A phenylalanine on a β-strand, with a helix running beside it, is the most distinctive residue of our site on bacterial translation initiation factor IF-2. We take an 81-residue minibinder and compare each mutant with the parent, the best design so far. All complexes here are models, and all binding outcomes are predictions drawn from them, not measurements.

Target: MNIVLKADVQGSVEAISDSLLKLSTDEVKVKIIGSGVGGITETDATLAAASNAILVGFNVRGGCICA

Starting binder: DMPVVTIRAKIKDIVKEVEKAALEQFTELLEKGEKPTDPFIIEVIPEGETDEERLEAERGVGAVIVLAYKEALAKLKAKQQ

Predicted structure:
């Protein structure tokens, strides 16, 4: 289970990351392949698609995806 | 183009709504594909102004996404047997 994580502040990125990784097991391994502060960009979406990852945005929008 | 799931709810309800939406999306993706997860975007938009409740919501959102994935995977394994 691969994750790309974006949130509006760094504290939120860390909190969500900790929760995701805390539940990682040998049966369901959680890997955060990318994380950052700010809105969801095309680069983030491309990384998630290329890595078969779930892109999680907390209190941010995917403004660049509206095309 | 990746599917986008947007959850907008009050901070006290956001974890429950994310769990529900994530489970539905994971189940649908797993049924469509051979892989456990095709990529998608989940936008979590909490409504509220208190930072105290936000930390709990953030922790809860992370946890329920993983739990929803585990539940969907368990359902898929059950169907394959």
């Amino acid at each position: 289970m691969n994750i790309v994580l974006k949130a509006d502040v760094q504290g939120s990125v860390e909190a969500i990351s900790d929760s995701l990784l805390k539940l990682s097991t040998d049966e369901v391994k959680v890997k955060i392949i990318g994380s950052g502060v700010g809105g969801i960009t095309e680069t983030d979406a491309t990384l998630a698609a290329a890595s078969n990852a779930i892109l999680v945005g907390f209190n941010v929008r995917g403004g660049c995806i509206c095309a | 183009d990746m599917p986008v799931v947007t959850i907008r709810a009050k901070i006290k309800d956001i974890v429950k709504e994310v769990e529900k939406a994530a489970l539905e999306q994971f189940t649908e993706l797993l049924e469509k594909g051979e892989k456990p997860t095709d990529p998608f975007i989940i936008e979590v938009i909490p409504e509220g102004e208190t930072d105290e409740e936000r930390l709990e919501a953030e922790r809860g959102v992370g946890a329920v996404i993983v739990l929803a994935y585990k539940e969907a995977l368990a359902k898929l394994k059950a169907k394959q047997q």

The binder's second strand pairs with target residues L55 to N59, while its second helix lies against target S12, I16, L20, L23 and F58. Substitutions always refer to the binder.

Problem: Is the interaction with the target likely to be reinforced by F40W/E58R?

Solution: No, it is likely left as is. Strand residue W40 keeps the packing on target I54 and the backbone bond to target L55. Helix residue R58, like the glutamate, hydrogen-bonds to target S12 and touches target I16 and F58, suggesting that charge matters little here.

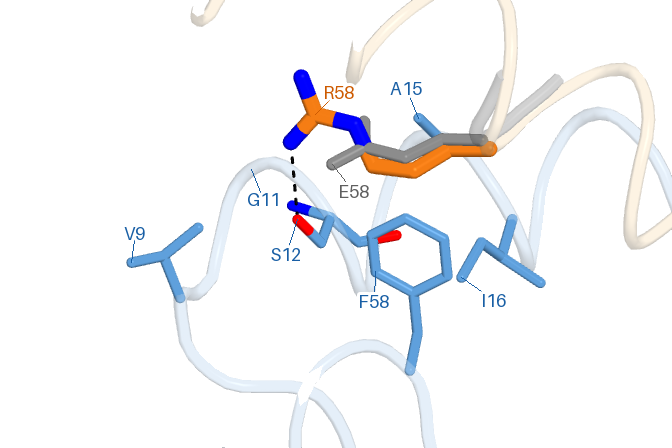
E58R near target S12, I16 and F58, with the old side chain gray, the new one orange and the target blue. Throughout, dashed lines are the polar contacts of just the one model drawn; the text goes by what most predictions agree on, which may be fewer bonds.

Problem: How does P39D/E58F fare against the target, compared with the parent?

Solution: It is predicted to fare far worse. Loop residue P39 rested on target A49 and N52; aspartate only grazes A49. The new ring at 58 reaches target N59 but cannot hydrogen-bond to target S12. Either substitution could be responsible.

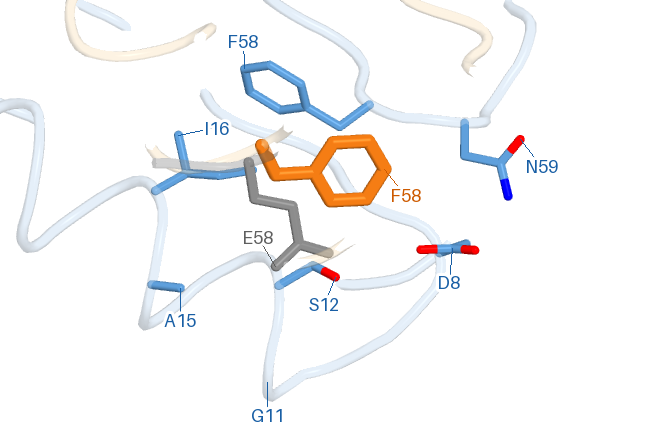
E58F with target S12, I16, F58 and N59.

Problem: Could E43L/Y69K cost the binder some of its grip?

Solution: No, the modelled grip stays about as before. Strand position 43 trades a hydrogen bond to the target G62 backbone for packing on target I40. Helix residue K69 still touches target M1 and V28, its hydrocarbon stem perhaps standing in for the ring.

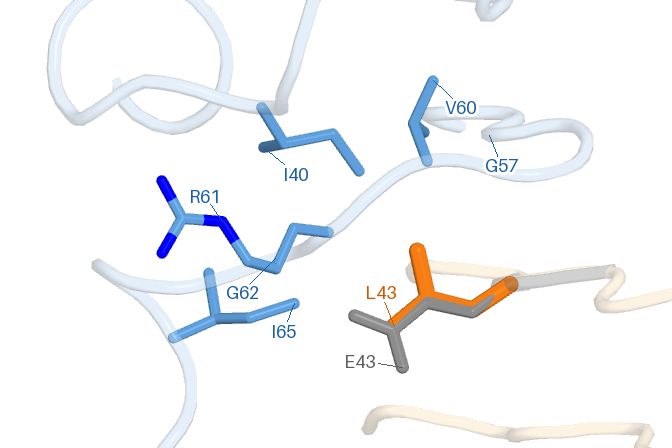
E43L with target I40 and G62.

Problem: How should V44D/I65V rank against the parent?

Solution: Below it, by prediction. Binder V44 made backbone bonds to target G57 and N59 and packed on target F58; aspartate, a poor strand former, loses these. The shorter helix residue V65 no longer reaches target V56, and the pose shifts.

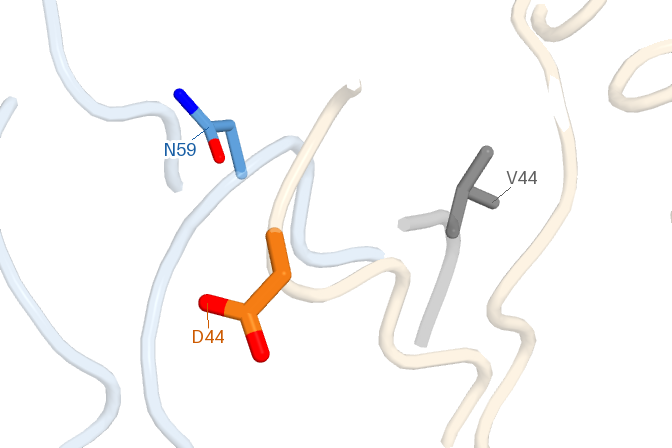
V44D near target N59, with the old binder laid onto the new pose.

Problem: Which label suits V44W/E58Y: beneficial, detrimental or neutral?

Solution: Strongly detrimental, in the prediction. Binder W44 touches target F58 and N59 but loses its backbone pairing, and binder Y58 hydrogen-bonds to target D8 instead of S12. The pose shifts, possibly because two large rings crowd target F58.

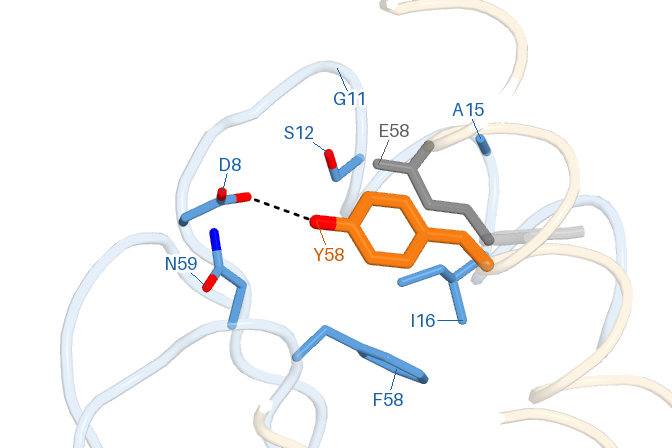
E58Y with target D8, S12, I16 and F58.

Problem: Does E43D/V61M affect how the binder binds?

Solution: Predicted binding hardly changes. Binder D43 swaps the bond to target G62 for a salt bridge with target R61, and the longer helix residue M61 reaches target I16 and F58. New contacts need not bring a gain.

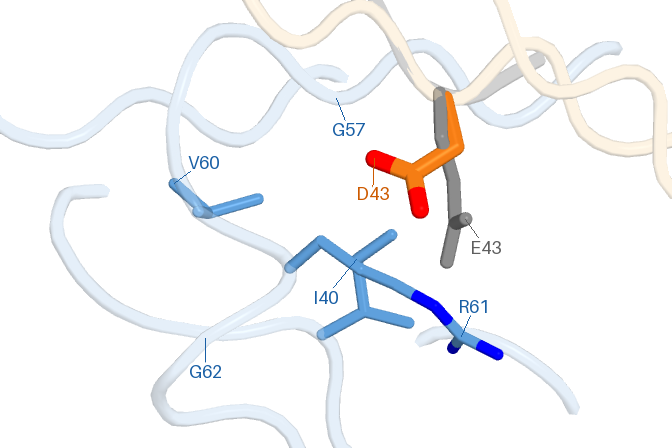
E43D with target R61 and G62.

Problem: Is I42S/Y69M likely to reinforce the interaction?

Solution: No, it is likely to undermine it severely. Binder I42, in mid-strand, paired with target L55 and G57 and packed on V56; serine keeps only a bond to the G57 backbone. Since M69 preserves the contacts with target M1 and V28, position 42 is the likelier cause.

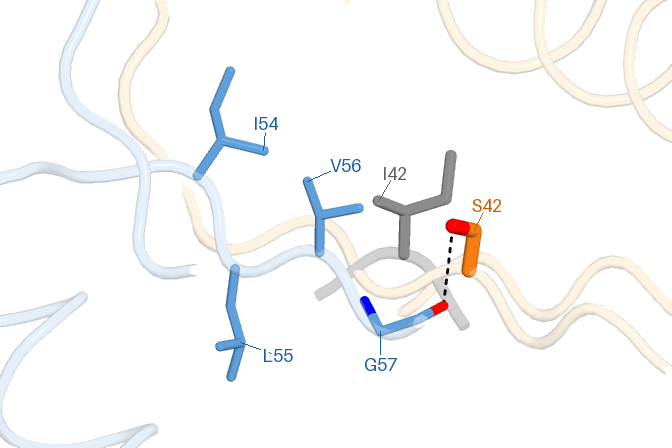
I42S with target L55, V56 and G57.

Problem: How does I42K/L55K fare beside the parent?

Solution: Far worse, in the model. Binder K42 pairs with target G57 but loses target L55 and V56, plausibly because a charge suits this nonpolar spot poorly. On the binder's helix, K55 gives up only a faint touch on target A15.

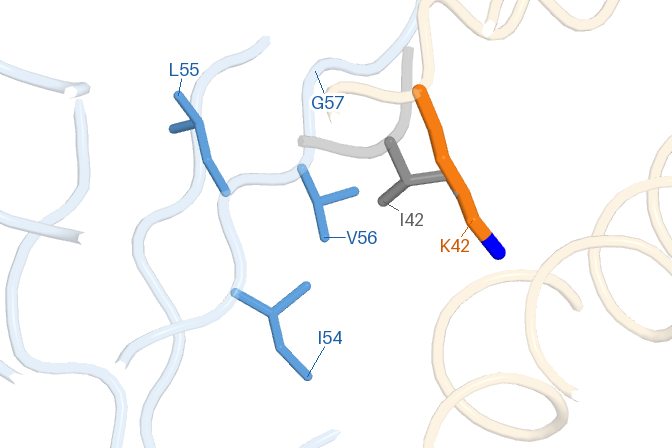
I42K with target L55, V56 and G57.

Problem: Could V44N/I65F loosen the grip?

Solution: No, the predicted grip is much the same, although the pose shifts. Binder N44 keeps only a backbone bond to target N59. Binder F65 still packs on target V56, while binder I42 gains target F58 and binder F40 pairs with target G57, which may compensate.

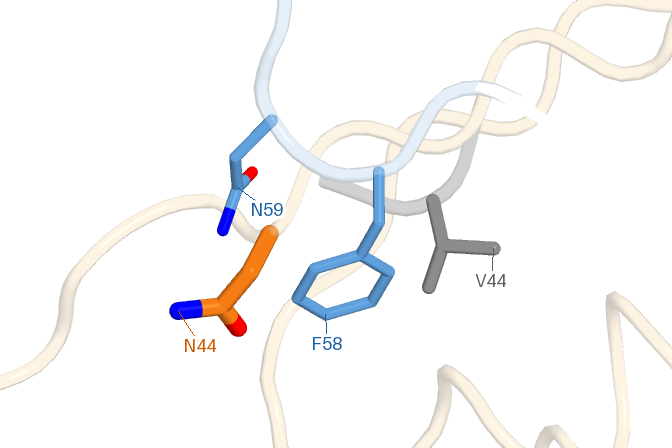
V44N near target F58 and N59, with the old binder laid onto the new pose.

Problem: Where should V44L/E58T rank?

Solution: It is predicted to rank below the parent. Binder L44 retains valine's contacts, and T58 keeps its packing but loses the hydrogen bond to target S12. Leucine favors strands less than valine does, and threonine is a poor helix former, so the cost may lie in the binder's own shape.

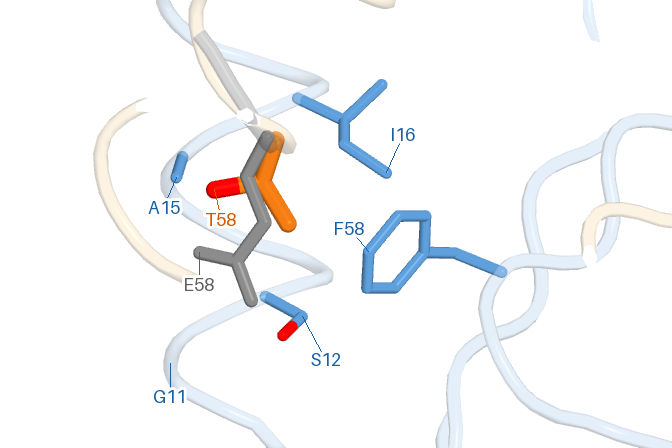
E58T with target S12, I16 and F58.

Problem: Is M2R/A63L beneficial, detrimental or neutral?

Solution: Detrimental, as modelled. Near the binder's N-terminus, M2 covered target A45, A48 and A49; arginine keeps only A45, and alanines offer its charge no partner. Helix residue L63 gains packing on target L23, but binder K70 loses its bond to that residue's backbone.

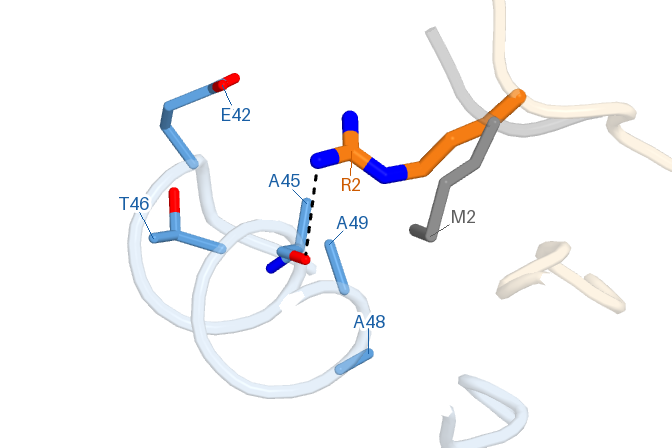
M2R with target A45, A48 and A49.

Problem: Does D1S/P36L affect binding?

Solution: It seems to: predicted binding improves. Neither loop position touches the target steadily, before or after. Binder A63 gains a backbone hydrogen bond to target S19, but the contacts do not explain how. This mutant becomes the parent.

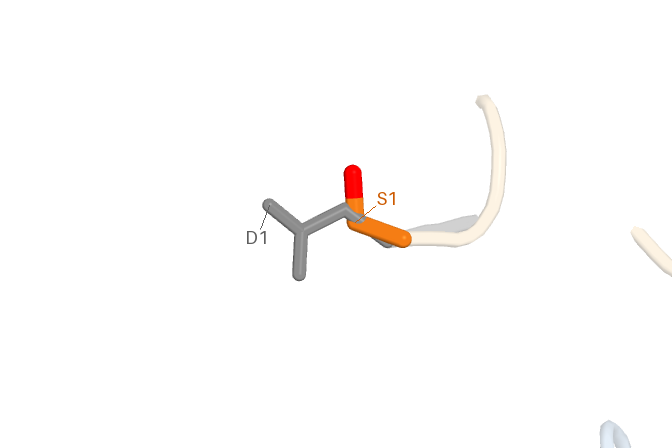
D1S, with no target residue close enough to be drawn.

Problem: Is the interaction likely to be reinforced by T37N/I45D?

Solution: No, it is likely left about the same. Loop position 37 only brushes target N52 either way. Strand residue D45 largely gives up isoleucine's packing on target N59 and R61, so those contacts appear dispensable.

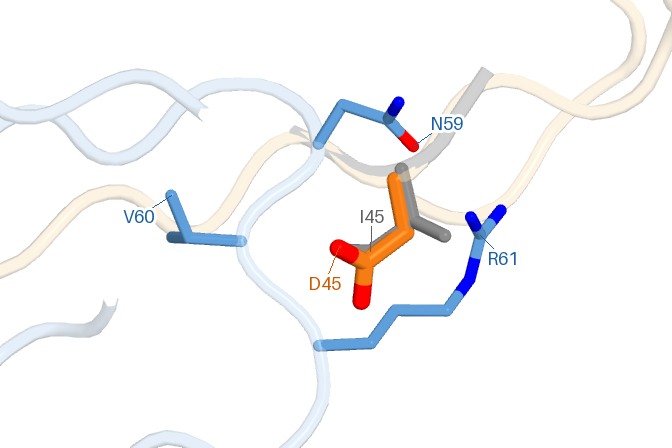
I45D with target N59, V60 and R61.

Problem: How does P39V/V66N compare with the parent?

Solution: It is expected to fare far worse. Helix residue V66 sat among target M1, L20, L23 and V30. Asparagine bonds to the L20 backbone but loses packing on L20 and V30, probably a poor trade in so greasy a pocket. Binder V39 also leaves target A49 and N52 for target L55.

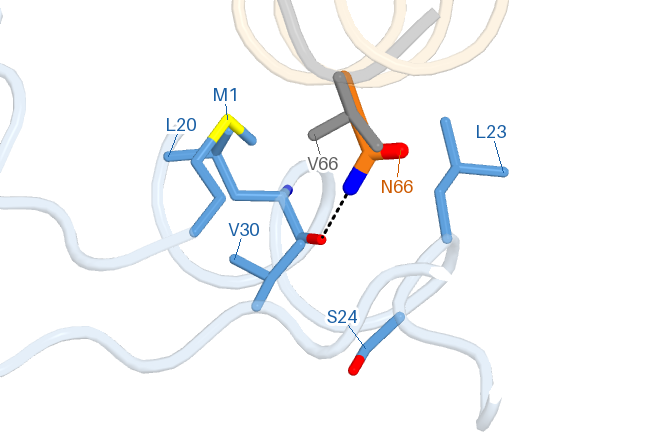
V66N with target M1, L20, L23 and V30.

Problem: Could P39V/I42F cost the binder some grip?

Solution: Yes, the predicted grip loosens. Binder F42 keeps the backbone pairing and adds packing on target I54. Binder V39 touches target A48 and A49 but loses N52, while binder M2 slips off those alanines. Every mutant so far that replaces P39 or I42 has suffered, though neither was changed alone.

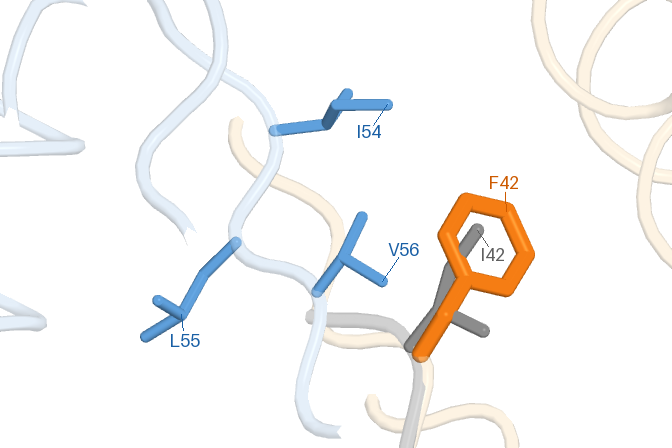
I42F with target I54, L55 and V56.

Problem: How should R8H/K70P be ranked?

Solution: Far below the parent, by prediction. H8, on the binder's first strand, removes a positive charge near target R61, which ought to be harmless. P70 still touches target V28 but loses lysine's bond to the target L23 backbone. Proline probably distorts the helix, and binder K77 loses its salt bridge with target E27.

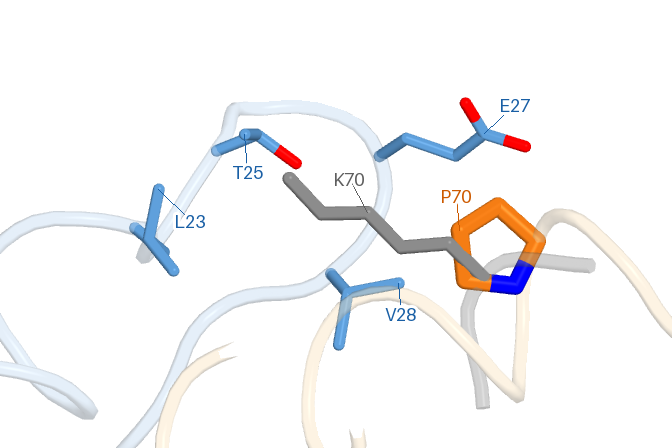
K70P with target L23, E27 and V28.

Problem: Which label fits L55Y/R59M: beneficial, detrimental or neutral?

Solution: Neutral, in the model. Both new helix side chains pack on target A15, and M59 also rests on target S19. The bond to S19 survives, as it comes from the binder's backbone. This added nonpolar contact brings no evident gain.

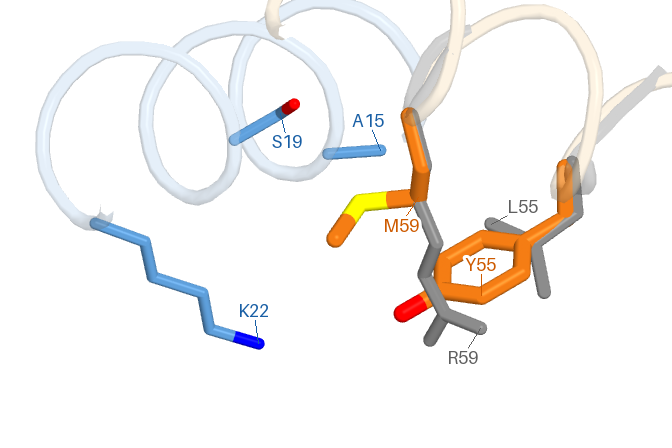
L55Y and R59M with target A15 and S19.

Problem: Does F26V/I65T change how the binder binds?

Solution: It seems to: predicted binding weakens sharply. F26, on the binder's first helix, lay on target I54, which valine cannot reach. The smaller, polar T65 loses target V56. Two nonpolar contacts with the target strand vanish together, so we cannot divide the blame.

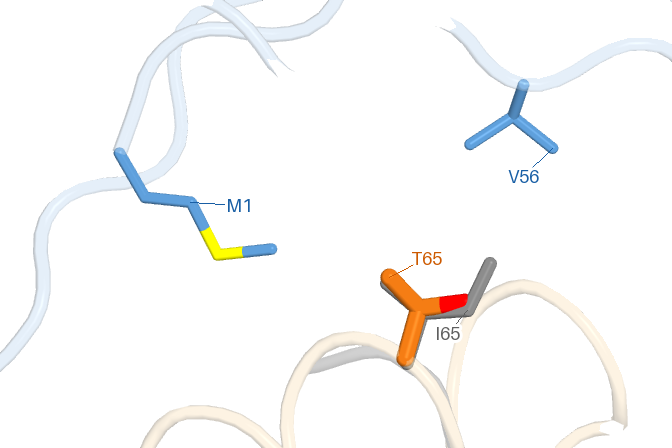
I65T with target M1 and V56.

Problem: Is E49G/E58A likely to reinforce the interaction?

Solution: Yes, it is likely reinforced. Loop position 49 has no steady target contact either way. Binder A58 still packs on target S12, I16 and F58, though the hydrogen bond to S12 disappears, as do binder R54's bonds to target D8 and S12. Binder L55, A57 and R59 gain packing on target G11, F58 and A15, respectively. Small, helix-favoring alanine may let the helix settle closer, but G49 could also contribute. Both are kept.

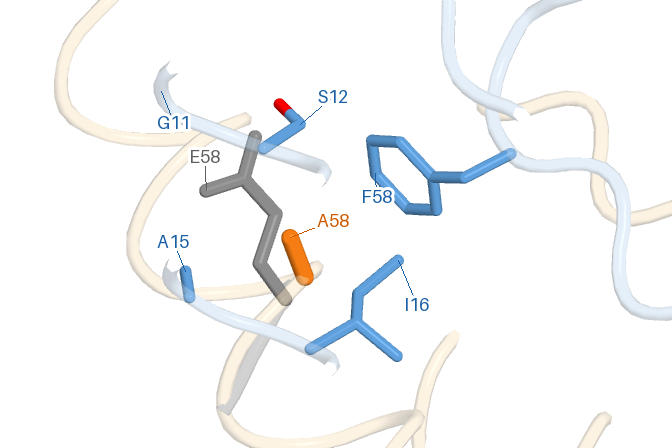
E58A with target S12, I16 and F58.

The best design carries D1S/P36L/E49G/E58A. It is predicted to bind far better than the start, with a confidently modelled interface.

Final binder: SMPVVTIRAKIKDIVKEVEKAALEQFTELLEKGEKLTDPFIIEVIPEGGTDEERLEAARGVGAVIVLAYKEALAKLKAKQQ

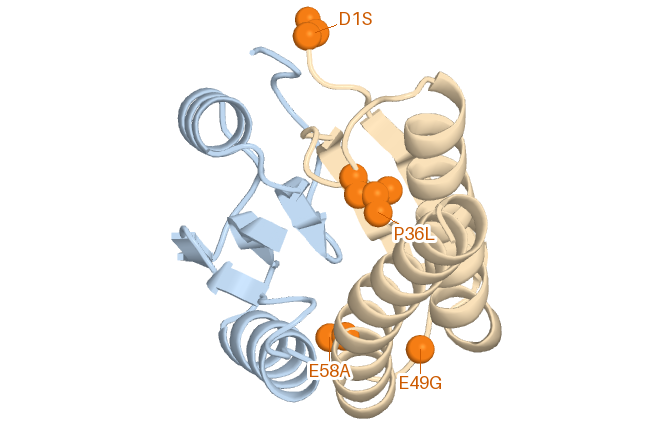
The final complex, with the target pale blue, the binder pale orange and the changed side chains as orange spheres.

What, then, does this target want? Since substitutions came in pairs, the lessons for single positions are inferences. The predictions favor a binder strand, F40 to V44, paired with target L55, G57 and N59, with isoleucine at 42 and preferably valine at 44. Around it they favor nonpolar side chains: binder M2 and P39 on the target's alanine patch, F26 on target I54, isoleucine or phenylalanine at 65 on target V56, and V66 among target L20, L23 and V30.

At binder 58, facing target S12, I16 and F58, the best design has alanine; long, flexible side chains are tolerated, while mutants with rings or threonine do worse. Binder positions 43, 45, 59 and 69 appear permissive. The predictions argue against polar residues at 42 or 66, arginine at 2, a smaller side chain at 26 or 65, and proline within the helix at 70. Overall, they favor a well-paired strand and close nonpolar packing over extra salt bridges.